Scientist: The target is a HIRAN domain-containing protein from a Deltaproteobacteria bacterium.

Target sequence: MSCSLIAMDFSVKLLTSQYDYMPQFYTKLVGVTFANQDGSDRQQIIEDLDDLLQQTSNVSLQLVREPQNSYDHNAIQVHDSQGRQIGYLSRSVSETLAPMMDNGIDVQCTLSQITGHSLDQNFGINIQIAY

Starting minibinder: NPDDTDDSAPGLQRRYMRSQAEIERLEQRIAADPDGPDAQALRDELARVEAESDELFARLMAKLRAQ

Predicted complex (target, then binder):
Amino acid sequence: MSCSLIAMDFSVKLLTSQYDYMPQFYTKLVGVTFANQDGSDRQQIIEDLDDLLQQTSNVSLQLVREPQNSYDHNAIQVHDSQGRQIGYLSRSVSETLAPMMDNGIDVQCTLSQITGHSLDQNFGINIQIAY
Amino acid sequence: NPDDTDDSAPGLQRRYMRSQAEIERLEQRIAADPDGPDAQALRDELARVEAESDELFARLMAKLRAQ
Repeated sequence: MSCSLIAMDFSVKLLTSQYDYMPQFYTKLVGVTFANQDGSDRQQIIEDLDDLLQQTSNVSLQLVREPQNSYDHNAIQVHDSQGRQIGYLSRSVSETLAPMMDNGIDVQCTLSQITGHSLDQNFGINIQIAY
Repeated sequence: NPDDTDDSAPGLQRRYMRSQAEIERLEQRIAADPDGPDAQALRDELARVEAESDELFARLMAKLRAQ
């Protein structure tokens, strides 16, 4: 009776499946130039995040469903870790992700890069989505 | 650009992100002079690039789901 054959089969399949990562992609936020309802400036919050990103390599963001949005029932807000909104996912990204989130799938969002550091540009945000 | 035909997941990601950067550039140009002589041509180009970007994203998602 060969125990090594059984152990090798289970161990190999388990390790291989642990390295099959969830799909991931990069995208840009939209709506990054507006003020929030409480008057806070998304551009200022993004500048604060740019400073934070210089101090750490992993800045998590929160995705917040907005199903009552009259313009887009798939709308997904993007918030920093303190709950301050910095923008939205684009319509095409939200069309893909909103049904997944509504079915309880955990969707991770991290800050990738901030753009627009020149005097003539607003800040932009590239994010990474994983699920 | 020869990379414009790269249909692998990394290629689609790069093409998608490039289309998003072009959208941002077009939006900034329109906002700078929304009643200017080029504004309508820029809005027409923006619509075209948005449609391309949506298609690239859909193809990217299909590739990522197949992994």

Colleague: Nothing here is measured; all structures and effects on binding are a model's predictions.

Scientist: What does Q13V/M61Y do? The binder's Gln13 lies against the target's Phe25 and Tyr26 and hydrogen-bonds to the Tyr26 backbone, while Met61 touches Phe25.

Colleague: The mutant underperforms badly in silico, with no reliable pose. Valine has no polar group to offer that backbone, and tyrosine may crowd Phe25, but the two effects can't be separated.

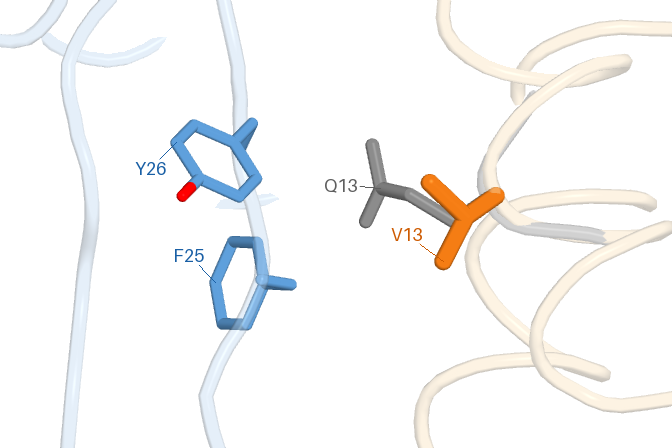
Q13V on the parent's pose near Phe25 and Tyr26, with the old side chain gray, the new one orange and target residues blue. Dashes in these pictures mark polar contacts in a single prediction; some don't hold up in repeat predictions, and the text doesn't count them.

Scientist: And L64A? Leu64, on the binder's second helix, rests on the target's Pro23 and Phe25.

Colleague: It ranks worse, and its placement is uncertain. Alanine is probably too short to cover those two nonpolar rings.

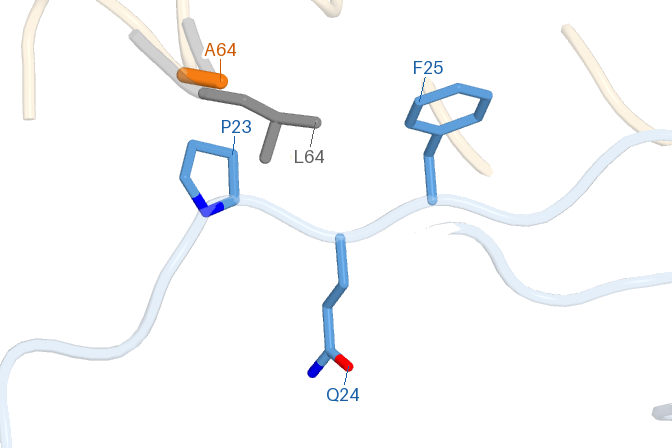
L64A on the parent's pose, beside target Pro23, Gln24 and Phe25.

Scientist: What about Q13L alone, at the glutamine that bonds to the target's Tyr26 backbone?

Colleague: By the model, it is far less likely to bind, and no clear pose emerges. Leucine is roughly glutamine's size but nonpolar, which suggests that the amide's hydrogen bond matters.

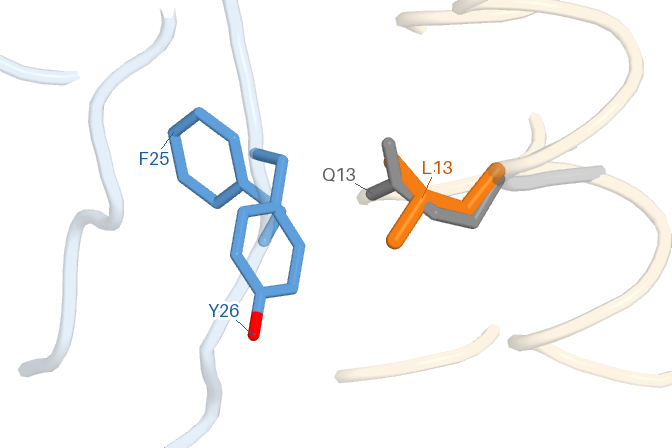
Q13L on the parent's pose, with target Phe25 and Tyr26.

Scientist: How does Q28R/F57H fare? The binder's Gln28 only grazes the target's Gln121, whereas Phe57 sits against Phe25, Ser92 and Val93.

Colleague: It underperforms in silico and has no dependable pose. I suspect the more polar histidine suits Phe25 and Val93 poorly, though the arginine could contribute.

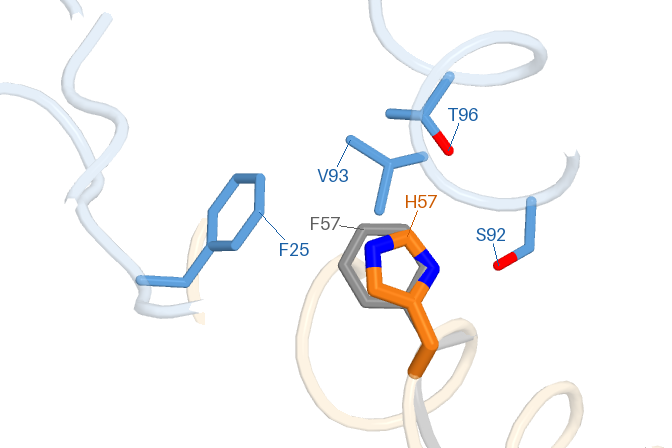
F57H on the parent's pose, among target Phe25, Ser92, Val93 and Thr96.

Scientist: And M17W? Met17, on the binder's first helix, contacts the target's Tyr26, Thr27 and Asn126.

Colleague: That ranks worse, without a trustworthy placement. A rigid indole may not fit where flexible methionine does.

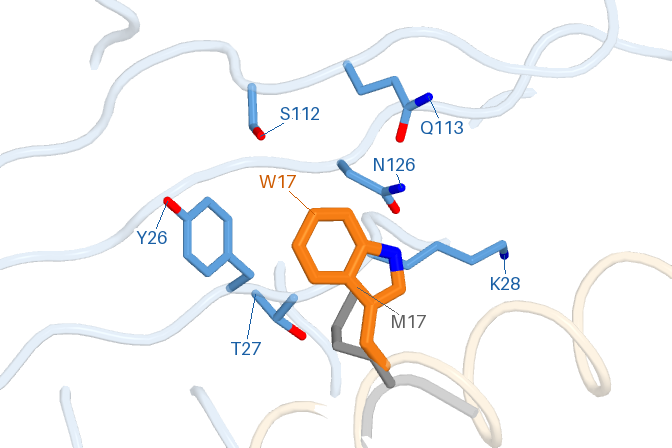
M17W near target Tyr26, Thr27, Lys28 and Asn126.

Scientist: What happens with Q13D/F57Y? Gln13 bonds to the target's Tyr26 backbone, and Phe57 meets Phe25, Ser92 and Val93.

Colleague: The model finds it less likely to bind and leaves the pose unresolved. Aspartate's side chain cannot donate a hydrogen bond, and tyrosine brings a hydroxyl to a largely nonpolar patch. Either could be responsible.

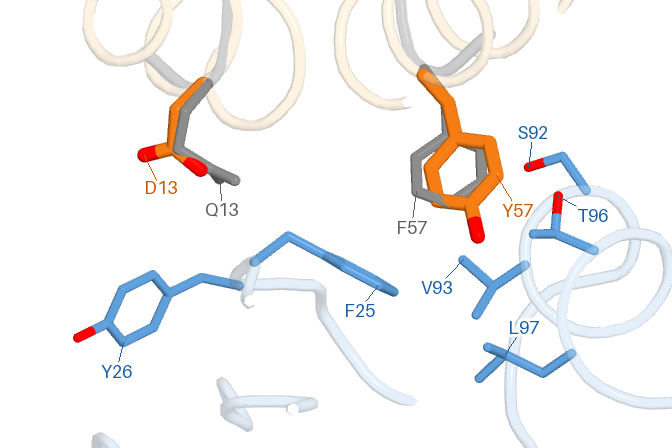
F57Y and Q13D on the parent's pose, with target Phe25, Tyr26, Ser92 and Val93.

Scientist: What about Q20W/L60W? The binder's Gln20 leans on the target's Lys28, and Leu60 just brushes Phe25.

Colleague: It outperforms in silico and becomes the parent. Trp20 spreads over the target's Tyr26, Thr27, Lys28 and Asn126, while Trp60 reaches Met22 and Phe25. The binder shifts, gaining hydrogen bonds from Glu24 to the target's Thr115 and from Asp54 to Ser90 and Ser92. Gln13 loses its hold on Tyr26, and Tyr16 its packing against Thr27. The extra buried surface probably outweighs those losses, but neither tryptophan can take the credit alone.

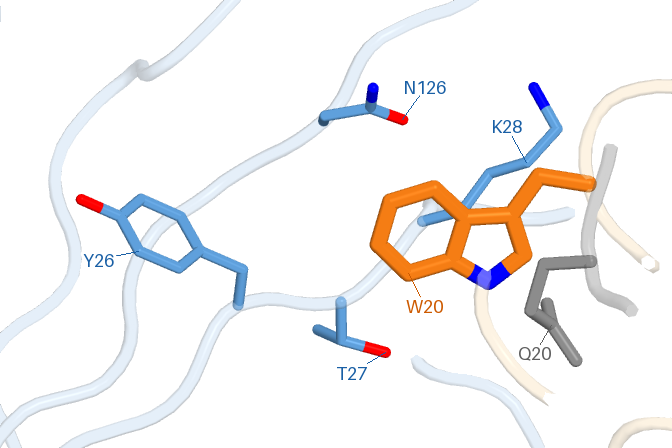
Q20W with target Tyr26, Thr27, Lys28 and Asn126.

Scientist: From that parent, what does W20Q/A58K do? Trp20 covers the target's Tyr26 through Lys28 and Asn126, and Ala58 hardly reaches Ser92.

Colleague: It ranks much worse, with no credible pose. Giving up the broad indole is a plausible cause, though this mutant alone can't clear the lysine.

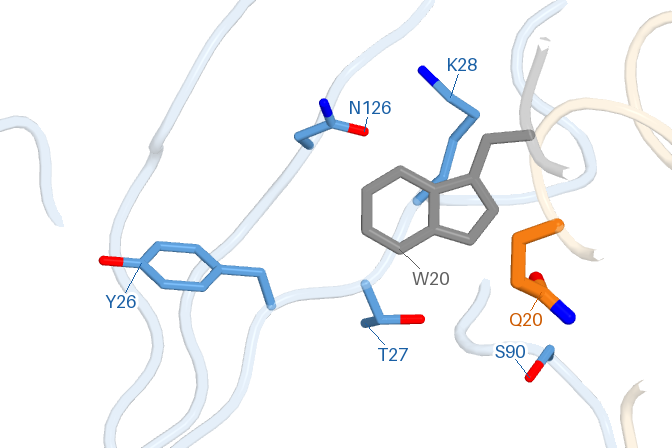
W20Q near target Tyr26, Thr27, Lys28 and Asn126.

Scientist: And Q13N/A58K? In this parent Gln13 has no consistent partner, and Ala58 sits at the edge of the target's Ser92.

Colleague: This one is more likely to bind, by the model, so both changes carry forward. Lys58 lies along Ser92 and forms a salt bridge with the target's Glu95, although Asp54 loses its recently gained hydrogen bonds. Asn13 makes no lasting contact either. The charge pair may explain the gain, but it isn't tested alone. Since Lys58 is tolerated here, the previous drop probably comes from losing Trp20.

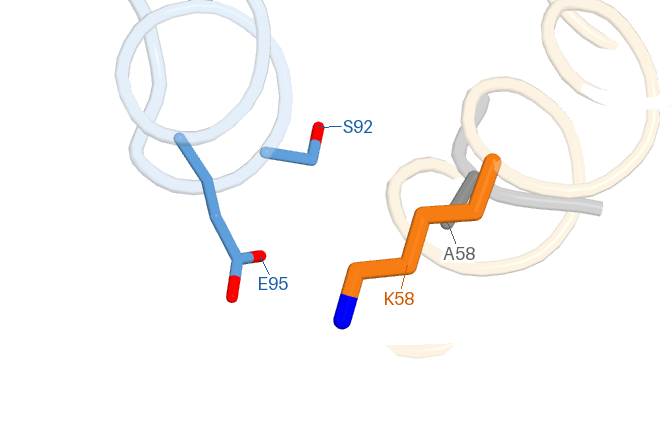
A58K beside target Ser92 and Glu95.

Scientist: How about E24Q/W60L? The binder's Glu24 hydrogen-bonds to the target's Thr115, and Trp60 rests on Phe25.

Colleague: It underperforms by a wide margin in silico, and the pose is uncertain. Glutamine removes a negative charge near the target's Lys28, and leucine offers Phe25 less surface. This pair doesn't show which matters.

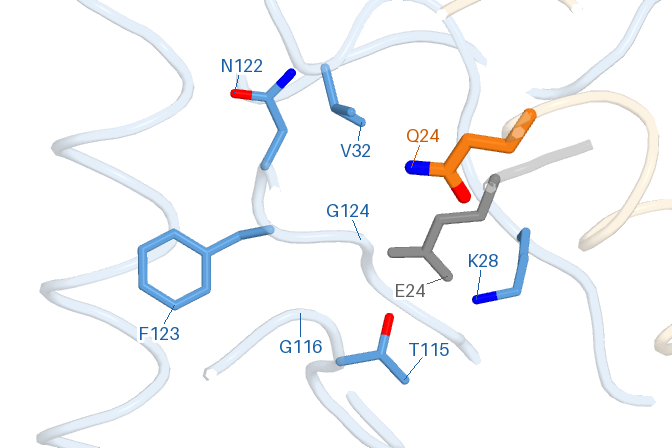
E24Q near target Lys28, Val32 and Thr115.

Scientist: What does W60V do by itself, replacing that tryptophan on the target's Phe25?

Colleague: It ranks far better and is the new parent. Val60 scarcely touches Phe25, but the binder shifts so that Asn13 packs against the target's Phe25 and Tyr26 and bonds to the Tyr26 backbone. Trp20 leaves Tyr26, Thr27 and Asn126 and now lies on Lys28, Val30 and Ser90. My reading is that bulk at position 60 keeps the first helix from its best seat. That also casts suspicion on E24Q in the previous mutant, though leucine and valine need not behave alike.

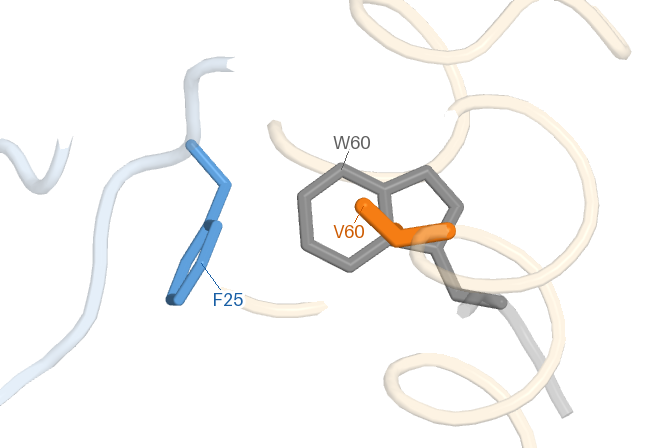
W60V beside target Phe25.

Scientist: And F57W? The binder's Phe57 still contacts the target's Phe25, Ser92 and Val93.

Colleague: The mutant underperforms in silico. Trp57 keeps those partners and adds Thr96, and the binder's Gln28 meets the target's Gln121, but Met61 loses Phe25. The larger ring may displace its neighbor, so touching more residues need not mean fitting better.

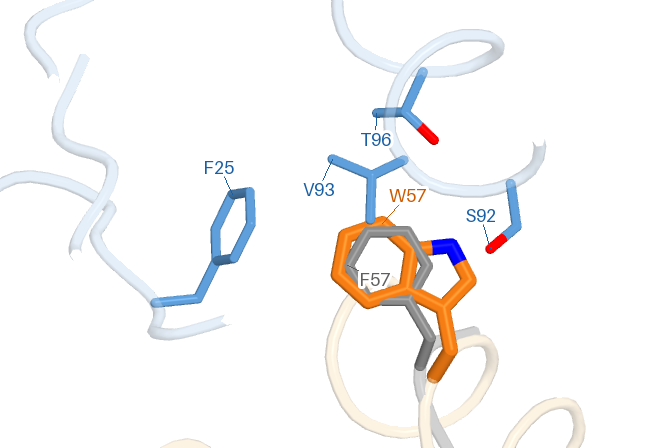
F57W among target Phe25, Ser92, Val93 and Thr96.

Scientist: What about R14A/M17I? Arg14 has no regular contact with the target, while Met17 touches its Tyr26, Thr27 and Asn126.

Colleague: The model makes it much less likely to bind. Ala14 stays out of contact, Ile17 keeps Tyr26 and Thr27 but misses Asn126, and the binder's Met61 picks up the target's Tyr131. Short, branched isoleucine may lack methionine's reach, but these small contact differences don't fully explain so large a drop.

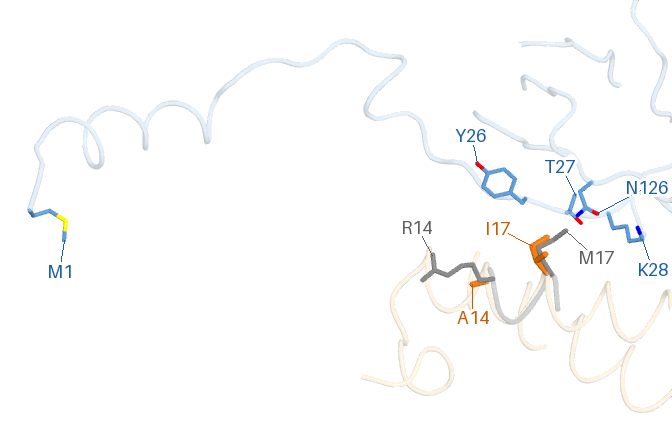
M17I and R14A, with target Tyr26, Thr27, Lys28 and Asn126.

Scientist: How does Y16D/M61G do? The binder's Tyr16 both packs against and hydrogen-bonds to the target's Thr27, and Met61 spans Phe25 and Thr96.

Colleague: It ranks far worse, with no convincing pose. Both helices lose packing surface, and glycine tends to destabilize a helix, so there are several possible causes.

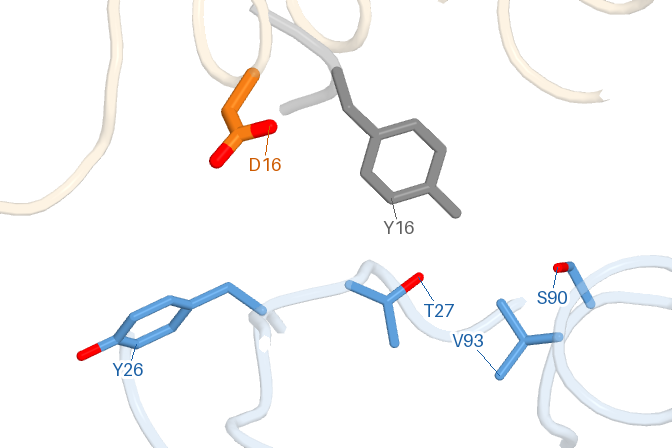
Y16D on the parent's pose, near target Tyr26, Thr27, Ser90 and Val93.

Scientist: And F57Y/M61L? Phe57 lies on the target's Phe25, Ser92 and Val93, with Met61 alongside on Phe25 and Thr96.

Colleague: It underperforms heavily in silico. The binder adopts a different pose, with Tyr57 on the target's Thr27 and Lys28 and Leu61 on Ser92. Both have left Phe25, which hints that this patch is sensitive even to conservative changes, though neither is isolated.

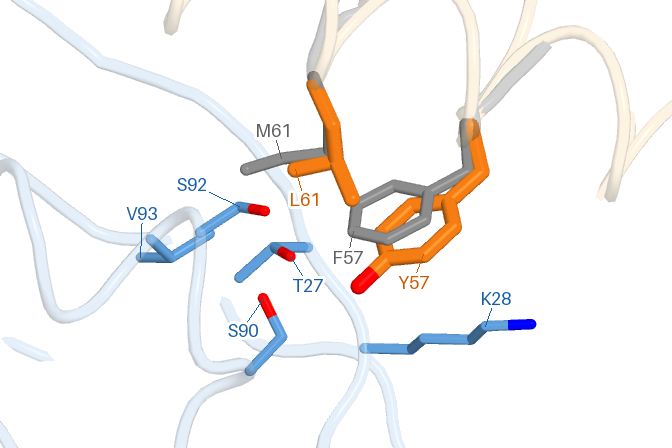
F57Y and M61L, with the old binder laid onto the new pose, near target Thr27, Lys28 and Ser92.

Scientist: What does Y16L do? Tyr16 supplies packing and a hydrogen bond at the target's Thr27.

Colleague: It is far less likely to bind, by the model, and can't be placed reliably. Leucine stays hydrophobic but has neither ring nor hydroxyl, so the site seems to want more than a greasy side chain.

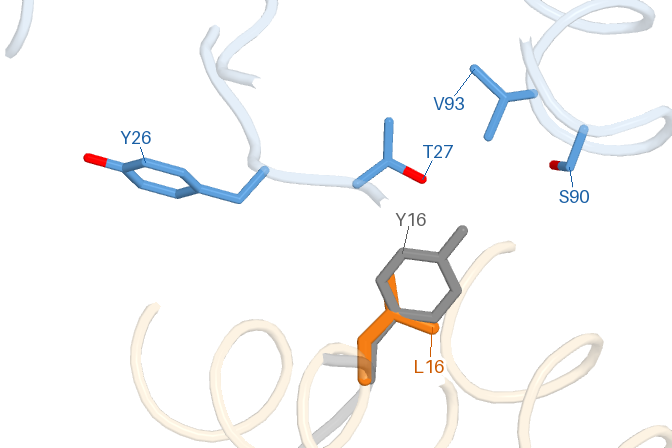
Y16L on the parent's pose, near target Tyr26, Thr27, Ser90 and Val93.

Scientist: What about N13V/L64F? Asn13 touches the target's Phe25 and Tyr26 and bonds to the Tyr26 backbone, while Leu64 covers Pro23 and Phe25.

Colleague: That ranks much worse, with the pose left unclear. Valine forfeits the side-chain hydrogen bond, in keeping with the earlier nonpolar changes there. Phenylalanine might also be too bulky, but its share is unknown.

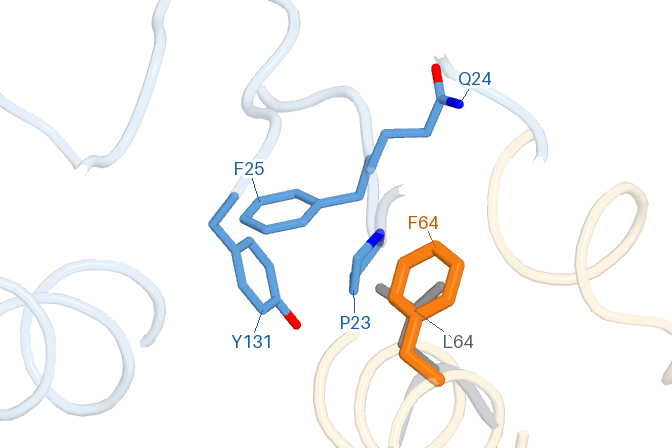
L64F on the parent's pose, with target Pro23, Gln24, Phe25 and Tyr131.

Scientist: And N13E/W20E? Asn13 holds the target's Tyr26 backbone, and Trp20 lies across Lys28, Val30 and Ser90.

Colleague: In silico it underperforms sharply and finds no reliable pose. Glu13 lacks the amide's donor, and any attraction between Glu20 and Lys28 apparently can't make up for what the two changes remove.

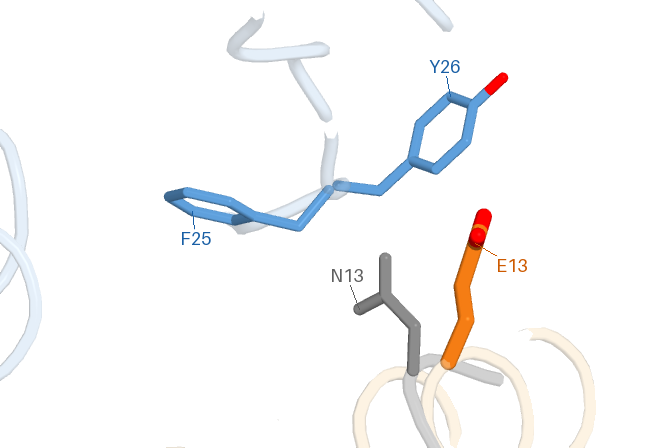
N13E on the parent's pose, beside target Phe25 and Tyr26.

Scientist: How about N13E/W20Q? Again Asn13 starts on the target's Phe25 and Tyr26, and Trp20 on Lys28, Val30 and Ser90.

Colleague: It too ranks far worse. Glu13 only skims the target's Gln24 and Tyr26, without the backbone bond. Gln20 retains just Lys28, and the binder's Met61 slips off Thr96. Both the amide and the indole probably matter, though they are lost together.

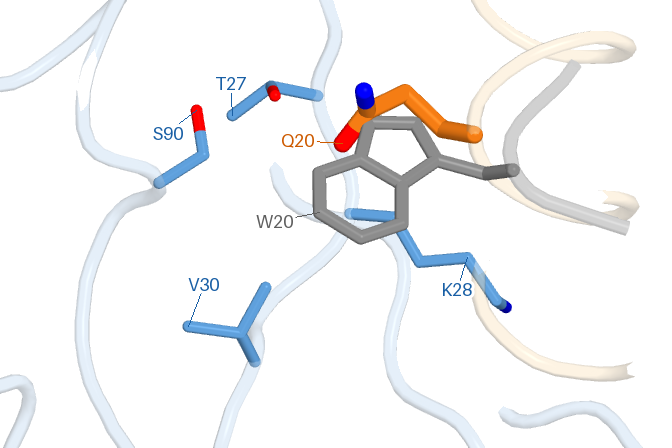
W20Q near target Thr27, Lys28, Val30 and Ser90.

Scientist: Which design comes out best overall?

Colleague: The one carrying Q13N/Q20W/A58K/L60V. It ranks far better than the starting design, and its predicted interface is confident.

Final sequence: NPDDTDDSAPGLNRRYMRSWAEIERLEQRIAADPDGPDAQALRDELARVEAESDELFKRVMAKLRAQ

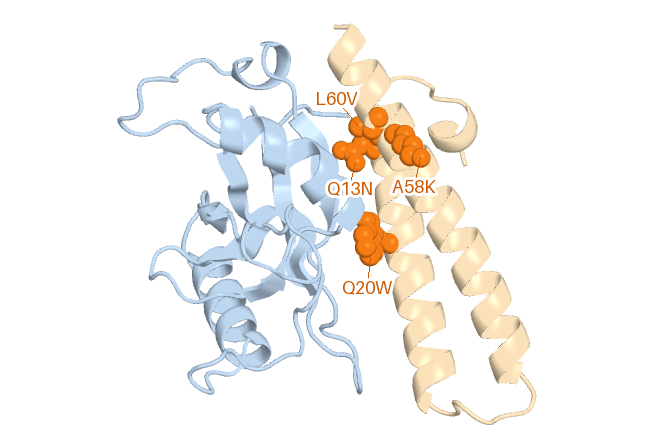
The whole final complex, with the target pale blue, the binder pale orange and side chains that differ from the start as orange spheres.

Scientist: So what does this target want from a binder?

Colleague: The predictions favor two helices gripping the target's strand from Phe25 to Lys28. On the first helix, they favor an amide at position 13, asparagine in the best design, to bond with the Tyr26 backbone. Tyr16 offers a ring and a hydrogen bond to Thr27, and flexible Met17 reaches Tyr26, Thr27 and Asn126. Trp20 provides a broad face for Lys28, Val30 and Ser90, while Glu24 forms a salt bridge with Lys28.

On the second helix, they favor nonpolar side chains fitted around the target's Phe25. Phe57 also meets Ser92 and Val93, Met61 reaches Thr96, and Leu64 covers Pro23. Position 60 does better with small valine than with tryptophan. Lys58 comes with an improvement but isn't among the final design's main contacts, so its role is less certain.

The predictions argue against nonpolar or acidic residues at 13, tryptophan at 17 or 57, leucine at 16 and alanine at 64. Mutants that drop Trp20, neutralize Glu24, replace Met61 or make position 57 more polar also rank worse, though always alongside another change.